Scientist: What surface does this 64-residue minibinder cover on its target, a bacterial general stress protein with an FMN-binding split barrel domain?

The target sequence is: MDREVVLKKIKEIMKESRIGVLSTSQDNVPDSRYMIFYDQEFDLYTKTSRDSLKIEEIEKNPIAHILLGYDDTKNHSFLEIYANLEVTEDPDVIDWIWEEQDKSFFQSKSDPKLCVIRAIPTSIKLMNSDSEDGPQLVEFD

The starting binder is: SELEKEFEKLIILIIDQISVDPPKDNDKIRKAISEAKELVKILPGKASFLSSVEAEANRKMAQN

Computed backbone of the complex, before any changes:
Amino acid sequence: MDREVVLKKIKEIMKESRIGVLSTSQDNVPDSRYMIFYDQEFDLYTKTSRDSLKIEEIEKNPIAHILLGYDDTKNHSFLEIYANLEVTEDPDVIDWIWEEQDKSFFQSKSDPKLCVIRAIPTSIKLMNSDSEDGPQLVEFD
Amino acid sequence: SELEKEFEKLIILIIDQISVDPPKDNDKIRKAISEAKELVKILPGKASFLSSVEAEANRKMAQN
Repeated sequence: MDREVVLKKIKEIMKESRIGVLSTSQDNVPDSRYMIFYDQEFDLYTKTSRDSLKIEEIEKNPIAHILLGYDDTKNHSFLEIYANLEVTEDPDVIDWIWEEQDKSFFQSKSDPKLCVIRAIPTSIKLMNSDSEDGPQLVEFD
Repeated sequence: SELEKEFEKLIILIIDQISVDPPKDNDKIRKAISEAKELVKILPGKASFLSSVEAEANRKMAQN
């Protein structure tokens, strides 16, 4: 499949899919959890508490995988995303990602416990595409 | 559909609650799971996904 066609399908899935599985590892021990993701370009963002185990794992090993858009009810395209994670303190990102319901967990956008994670893809596989060649891989610089 | 949108809202509520460790409000989680279970009786193919989310939620709540 052509790279531009694959990238367009990736963007469509990122735009339509909020719920994903973030996988991280520490000392060769993987751990996974459901997260809510927000997209800008090909980057994914999510919110958590700095007290969570996920933040400690990121500080030690930023390599991660995100499963996004999987739906076992039909033969849907979905993404396997290989990424590097970073914690962002960019106030424009924080303003953009902040939602009213976050007040249940954090005092404000400025709460020191609020942690926004940016996932920067290194490669993405488009799974269950229309291609007869199977998964379509896109590399990122 | 309206029912699929309602289901997704319940799932997002559960995931938001268990994204902080430990969860802030276990009763809210249990209520959302119960409501989602009613929806999967009439939404085709959502039961396995809900079961996976429920398992993660139960694990997180048990750590309290």

Colleague: It covers a largely hydrophobic patch of strands carrying target Ile19, Tyr34 and Ile36, and reaches target Phe105 on a helix and Asp71 in an acidic loop. The structures and binding changes we discuss are all computed predictions, not observations.

Scientist: The first candidate makes the changes Glu8→Gln and Glu56→Leu. Binder Glu8 grazes target Ile19, while binder Glu56 rests against target Arg33 and Tyr34, hydrogen-bonding to the latter's backbone. Does this undermine what the start does well?

Colleague: Yes, predicted binding is far worse, with no reliable placement on the target. Leucine's side chain cannot make that hydrogen bond, which may matter, but the two effects aren't separated.

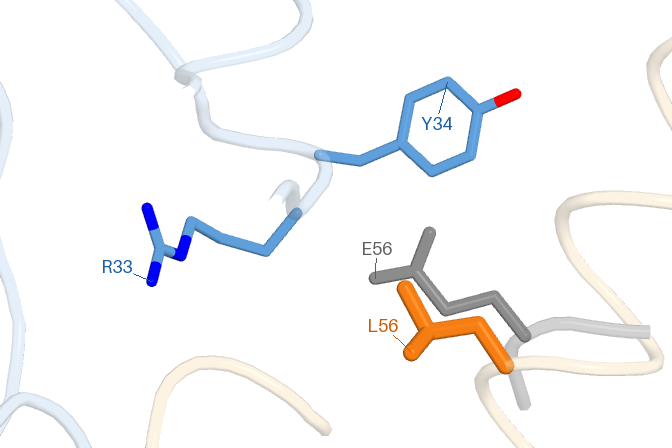
Glu56→Leu is shown near target Arg33 and Tyr34, with the old side chain gray, the new one orange and target residues blue. The close-ups each come from a single predicted structure, whose polar contacts are dashed; some don't hold up in repeat predictions, and the text doesn't count them.

Scientist: In the binder's first helix, Ile12 lies against target Ile19 and Ile36. Is Ile12→Asn expected to bind less well?

Colleague: Yes, far less well, and no convincing complex emerges. A polar amide probably makes a poor partner for two hydrophobic isoleucines.

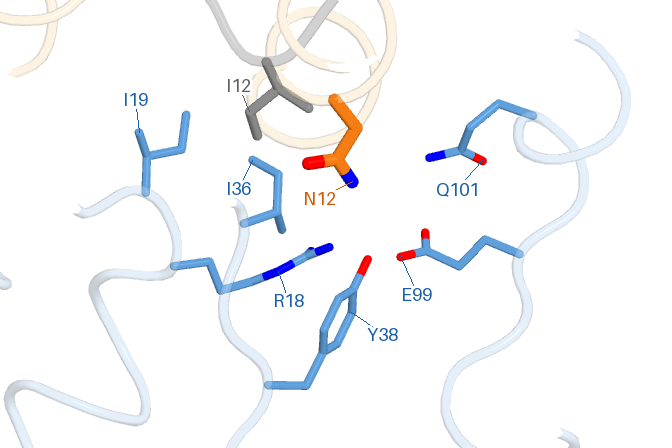
Ile12→Asn is shown with target residues including Ile19 and Ile36.

Scientist: Binder Asp21, in a loop, just brushes target Ser52. Is Asp21→His predicted to strengthen or weaken binding?

Colleague: To weaken it greatly, leaving the binder's position uncertain. So light a contact doesn't explain the loss.

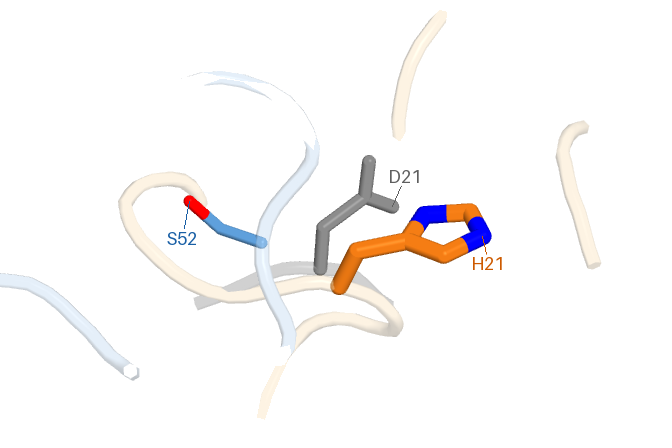
Asp21→His is overlaid on the earlier pose beside target Ser52.

Scientist: Phe49, in the binder's third helix, leans on target Tyr34. Does predicted binding survive Phe49→Leu intact?

Colleague: Yes, and it improves, making this the working design. Leucine keeps the contact with target Tyr34. Binder Gly45 and Ser48 gain backbone hydrogen bonds with target Asp72, while binder Ile15 loses touch with target Met35. The smaller side chain may let the helix settle closer to the acidic loop.

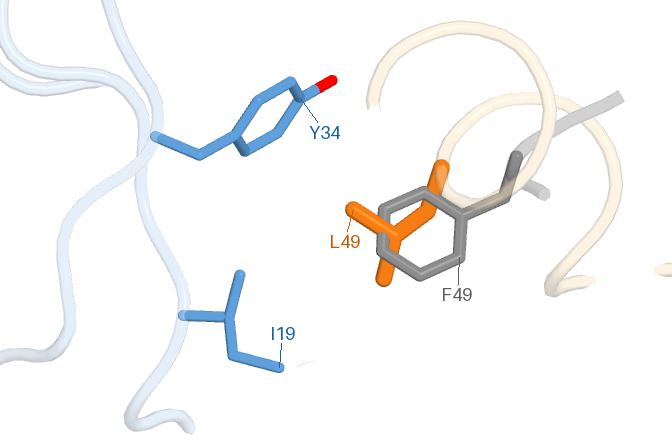
Phe49→Leu is shown with target Ile19 and Tyr34.

Scientist: Binder Gln63 has no lasting contact with the target. Does Gln63→Glu undermine the working design?

Colleague: No, predicted binding keeps pace. Glutamate finds no steady partner either, which probably explains the indifference. The change isn't kept.

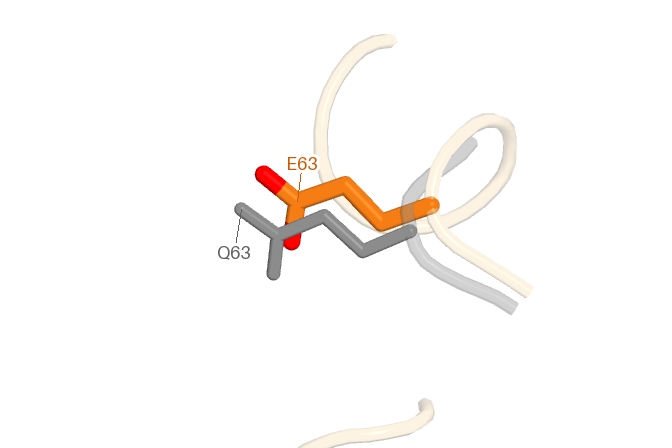
Gln63→Glu is shown with no target residue near enough to draw.

Scientist: Take Pro44→Ile, Lys46→Leu and Val53→Leu together. The proline grazes target Asp72, the lysine forms a salt bridge with target Asp71, and the valine meets target Tyr34. Does this candidate bind less well?

Colleague: Yes, far less well in the prediction, with no dependable bound arrangement. Losing the salt bridge is a plausible cause, though any of the three could contribute.

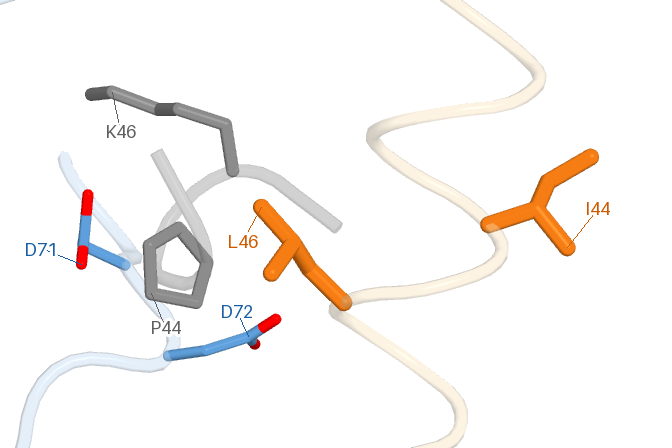
Lys46→Leu and Pro44→Ile are overlaid on the earlier pose near target Asp71 and Asp72.

Scientist: Binder Gly45 bonds backbone to backbone with target Asp72, and binder Val53 touches target Tyr34. Is Gly45→Met with Val53→Met predicted to strengthen or weaken binding?

Colleague: To weaken it sharply, and the binder has no clear docking position. Both changes add bulk at close contacts, so crowding at either is possible.

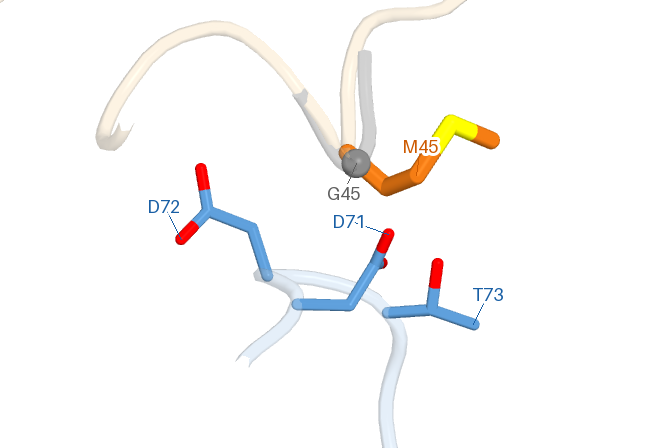
Gly45→Met is overlaid on the earlier pose beside target Asp71, Asp72 and Thr73.

Scientist: Binder Pro44 and Ala47 both skim target Asp72. Does binding survive Pro44→Glu with Ala47→Gly?

Colleague: Not intact, as it is predicted to weaken. The glutamate has no stable contact, the glycine still skims target Asp72, and binder Ile15 regains target Met35. Negative charge near an acidic loop may be unwelcome, or glycine may loosen the helix.

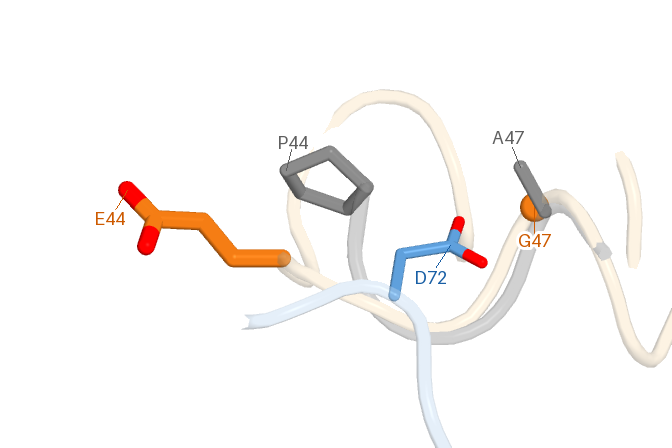
Ala47→Gly and Pro44→Glu are shown with target Asp72.

Scientist: Binder Ile15 nestles among target Ile19, Tyr34 and Ile36. Does Ile15→Leu undermine that fit?

Colleague: Yes, computed binding falls steeply, without a trustworthy pose. Leucine is similarly hydrophobic but branches differently, so its shape may fit poorly alongside the binder's present side chains.

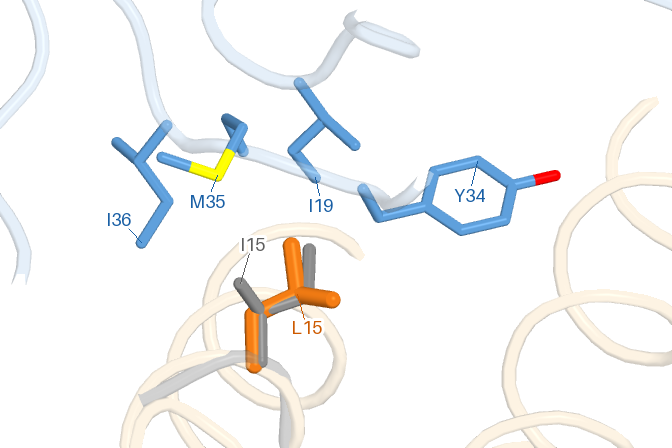
Ile15→Leu is overlaid on the earlier pose among target Ile19, Tyr34, Met35 and Ile36.

Scientist: Another candidate combines Ile12→Gln, Ile15→Val and Gly45→Lys. Both isoleucines cover the target's hydrophobic strands, and the glycine bonds to target Asp72. Is it expected to bind less well?

Colleague: Yes, far less well, with no credible placement. Added polarity, reduced packing and crowding at the loop are all possible causes that this candidate can't distinguish.

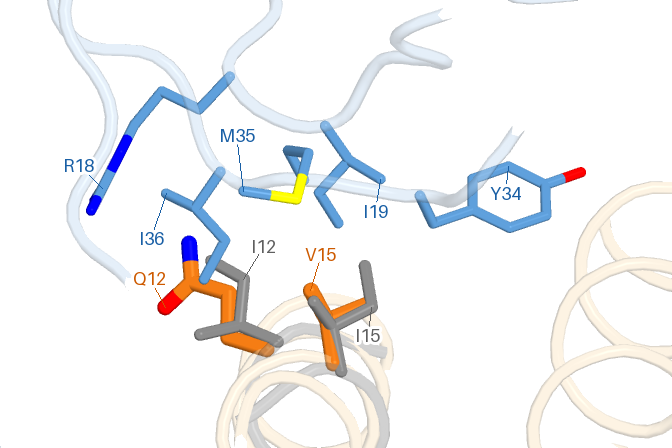
Ile15→Val and Ile12→Gln are shown with target Arg18, Ile19, Tyr34, Met35 and Ile36.

Scientist: Binder Ala47 lightly touches target Asp72, and binder Leu49 sits against target Tyr34. Is Ala47→Arg with Leu49→Tyr predicted to strengthen or weaken binding?

Colleague: To weaken it greatly. Arginine still only brushes target Asp72 and tyrosine still meets target Tyr34, so the contacts don't explain it. Since leucine beats phenylalanine there, an aromatic ring may be awkward, but arginine could also be responsible.

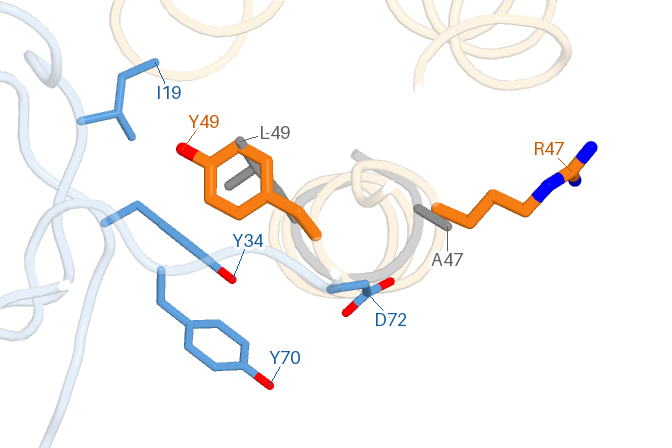
Leu49→Tyr and Ala47→Arg are shown with target Ile19, Tyr34, Tyr70 and Asp72.

Scientist: Binder Glu8 now grazes target Glu16, Arg18 and Ile19, and binder Ile11 presses on that same isoleucine. Does binding survive Glu8→Asn with Ile11→Ala intact?

Colleague: No, predicted binding is much weaker and the complex is uncertain. Alanine may be too short to cover target Ile19, though its effect isn't isolated.

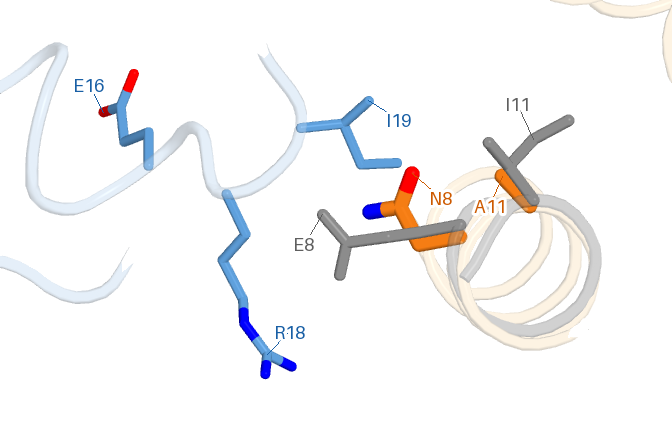
Glu8→Asn and Ile11→Ala are overlaid on the earlier pose near target Glu16, Arg18 and Ile19.

Scientist: Now Glu8→Asn comes with Val20→Ile and Lys46→Ser. Besides the glutamate's light contacts, the valine rests on target Phe105 and the lysine pairs with target Asp71. Do these undermine the working design?

Colleague: Yes, severely in the prediction, leaving no reliable pose. Serine cannot keep the salt bridge, a likely cost, but neither companion change is cleared.

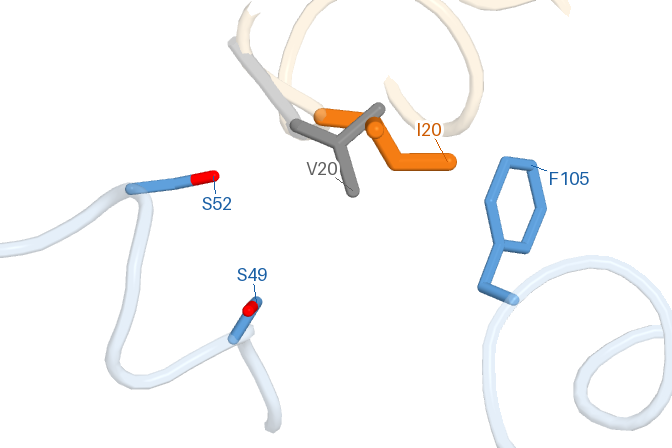
Val20→Ile is overlaid on the earlier pose near target Ser49, Ser52 and Phe105.

Scientist: Consider Ile15→Leu, Ser19→Thr and Leu49→Met. The isoleucine contacts target Ile19, Tyr34 and Ile36, the serine has a backbone hydrogen bond to target Ser52, and binder Leu49 meets target Tyr34. Does this candidate bind less well?

Colleague: No, it is predicted to bind better and becomes the working design. Binder Leu15 contacts target Tyr34, Met35 and Ile36, while binder Met49 spans target Ile19 and Tyr34. Binder Thr19 keeps the backbone bond and adds packing against target Thr48 and Phe106.

Elsewhere, binder Asp16 gains a hydrogen bond to target Gln101. On the other hand, binder Glu4 and Asp16 approach like charges at target Asp71 and Asp102, respectively. Binder Lys24 leaves target Phe105, and binder Ser52 loses its hydrogen bond to target Tyr34.

Since Ile15→Leu fares badly alone, context evidently matters. Perhaps methionine covers target Ile19 where binder Leu15 no longer does, but no single change can take the credit.

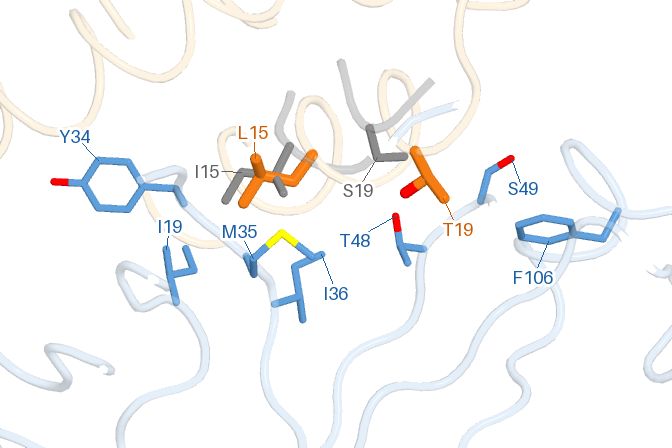
Ile15→Leu and Ser19→Thr are shown with target residues including Tyr34, Ile36, Thr48 and Phe106.

Scientist: Binder Lys46 still pairs with target Asp71. Is Lys46→Met alone predicted to strengthen or weaken binding?

Colleague: To weaken it greatly, with no convincing complex. Methionine offers length without charge, so this points to the salt bridge, consistent with the leucine and serine candidates at this position.

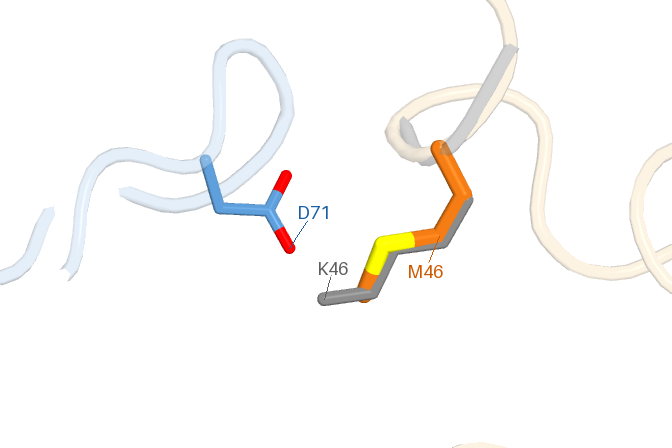
Lys46→Met is overlaid on the earlier pose beside target Asp71.

Scientist: Binder Asp16 bonds to target Gln101, touches target Phe105 and lies near target Asp102, while binder Asn64 has no steady partner. Does predicted binding survive Asp16→Glu with Asn64→Gln?

Colleague: Yes, and it improves, so both are kept. Binder Glu16 retains the hydrogen bond and ring contact, and adds packing against target Gln101. Its nearby like charge is now target Glu99. Binder Gln64 remains unengaged, so glutamate's longer reach is the likelier explanation, though it isn't isolated.

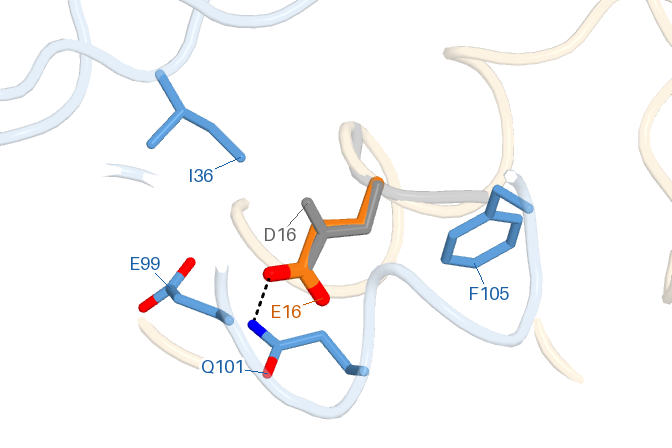
Asp16→Glu is shown with target Ile36, Glu99, Gln101 and Phe105.

Scientist: Which design comes out best overall?

Colleague: That one, predicted to bind far better than the start. Its net changes are Ile15→Leu, Asp16→Glu, Ser19→Thr, Phe49→Met and Asn64→Gln.

Its sequence is: SELEKEFEKLIILILEQITVDPPKDNDKIRKAISEAKELVKILPGKASMLSSVEAEANRKMAQQ

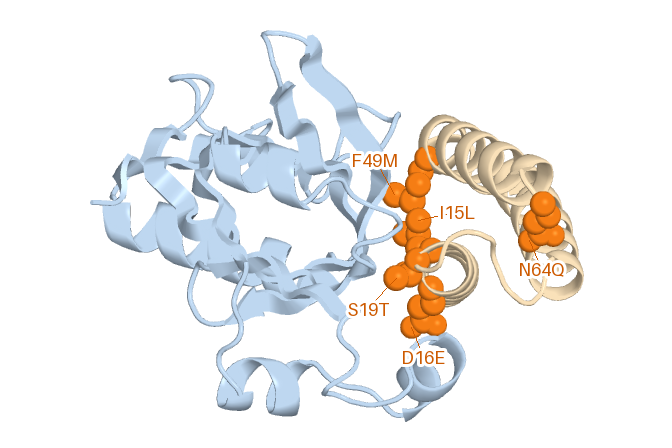
The final complex shows the target in pale blue and the binder in pale orange, with side chains that differ from the start as orange spheres.

Scientist: So what does this target want from a binder?

Colleague: The predictions favor aliphatic side chains over target Ile19, Tyr34 and Ile36, supplied by binder Ile11, Ile12, Leu15, Met49 and Val53. At the acidic loop, they favor a positive charge at binder position 46 facing target Asp71, with small binder Gly45 and Ser48 hydrogen-bonding to target Asp72. The best design also sets binder Glu16 against target Gln101, binder Thr19 against target Thr48 and Phe106, and binder Gln17 and Val20 against target Phe105.

In the binder, the predictions argue against a polar residue at 12, histidine at 21 and a neutral residue at 46. More tentatively, they discourage shrinking 11, enlarging 45 or 53, and placing an aromatic ring at 49. They also favor judging packing changes together, since leucine at 15 is costly alone yet belongs to the best combination.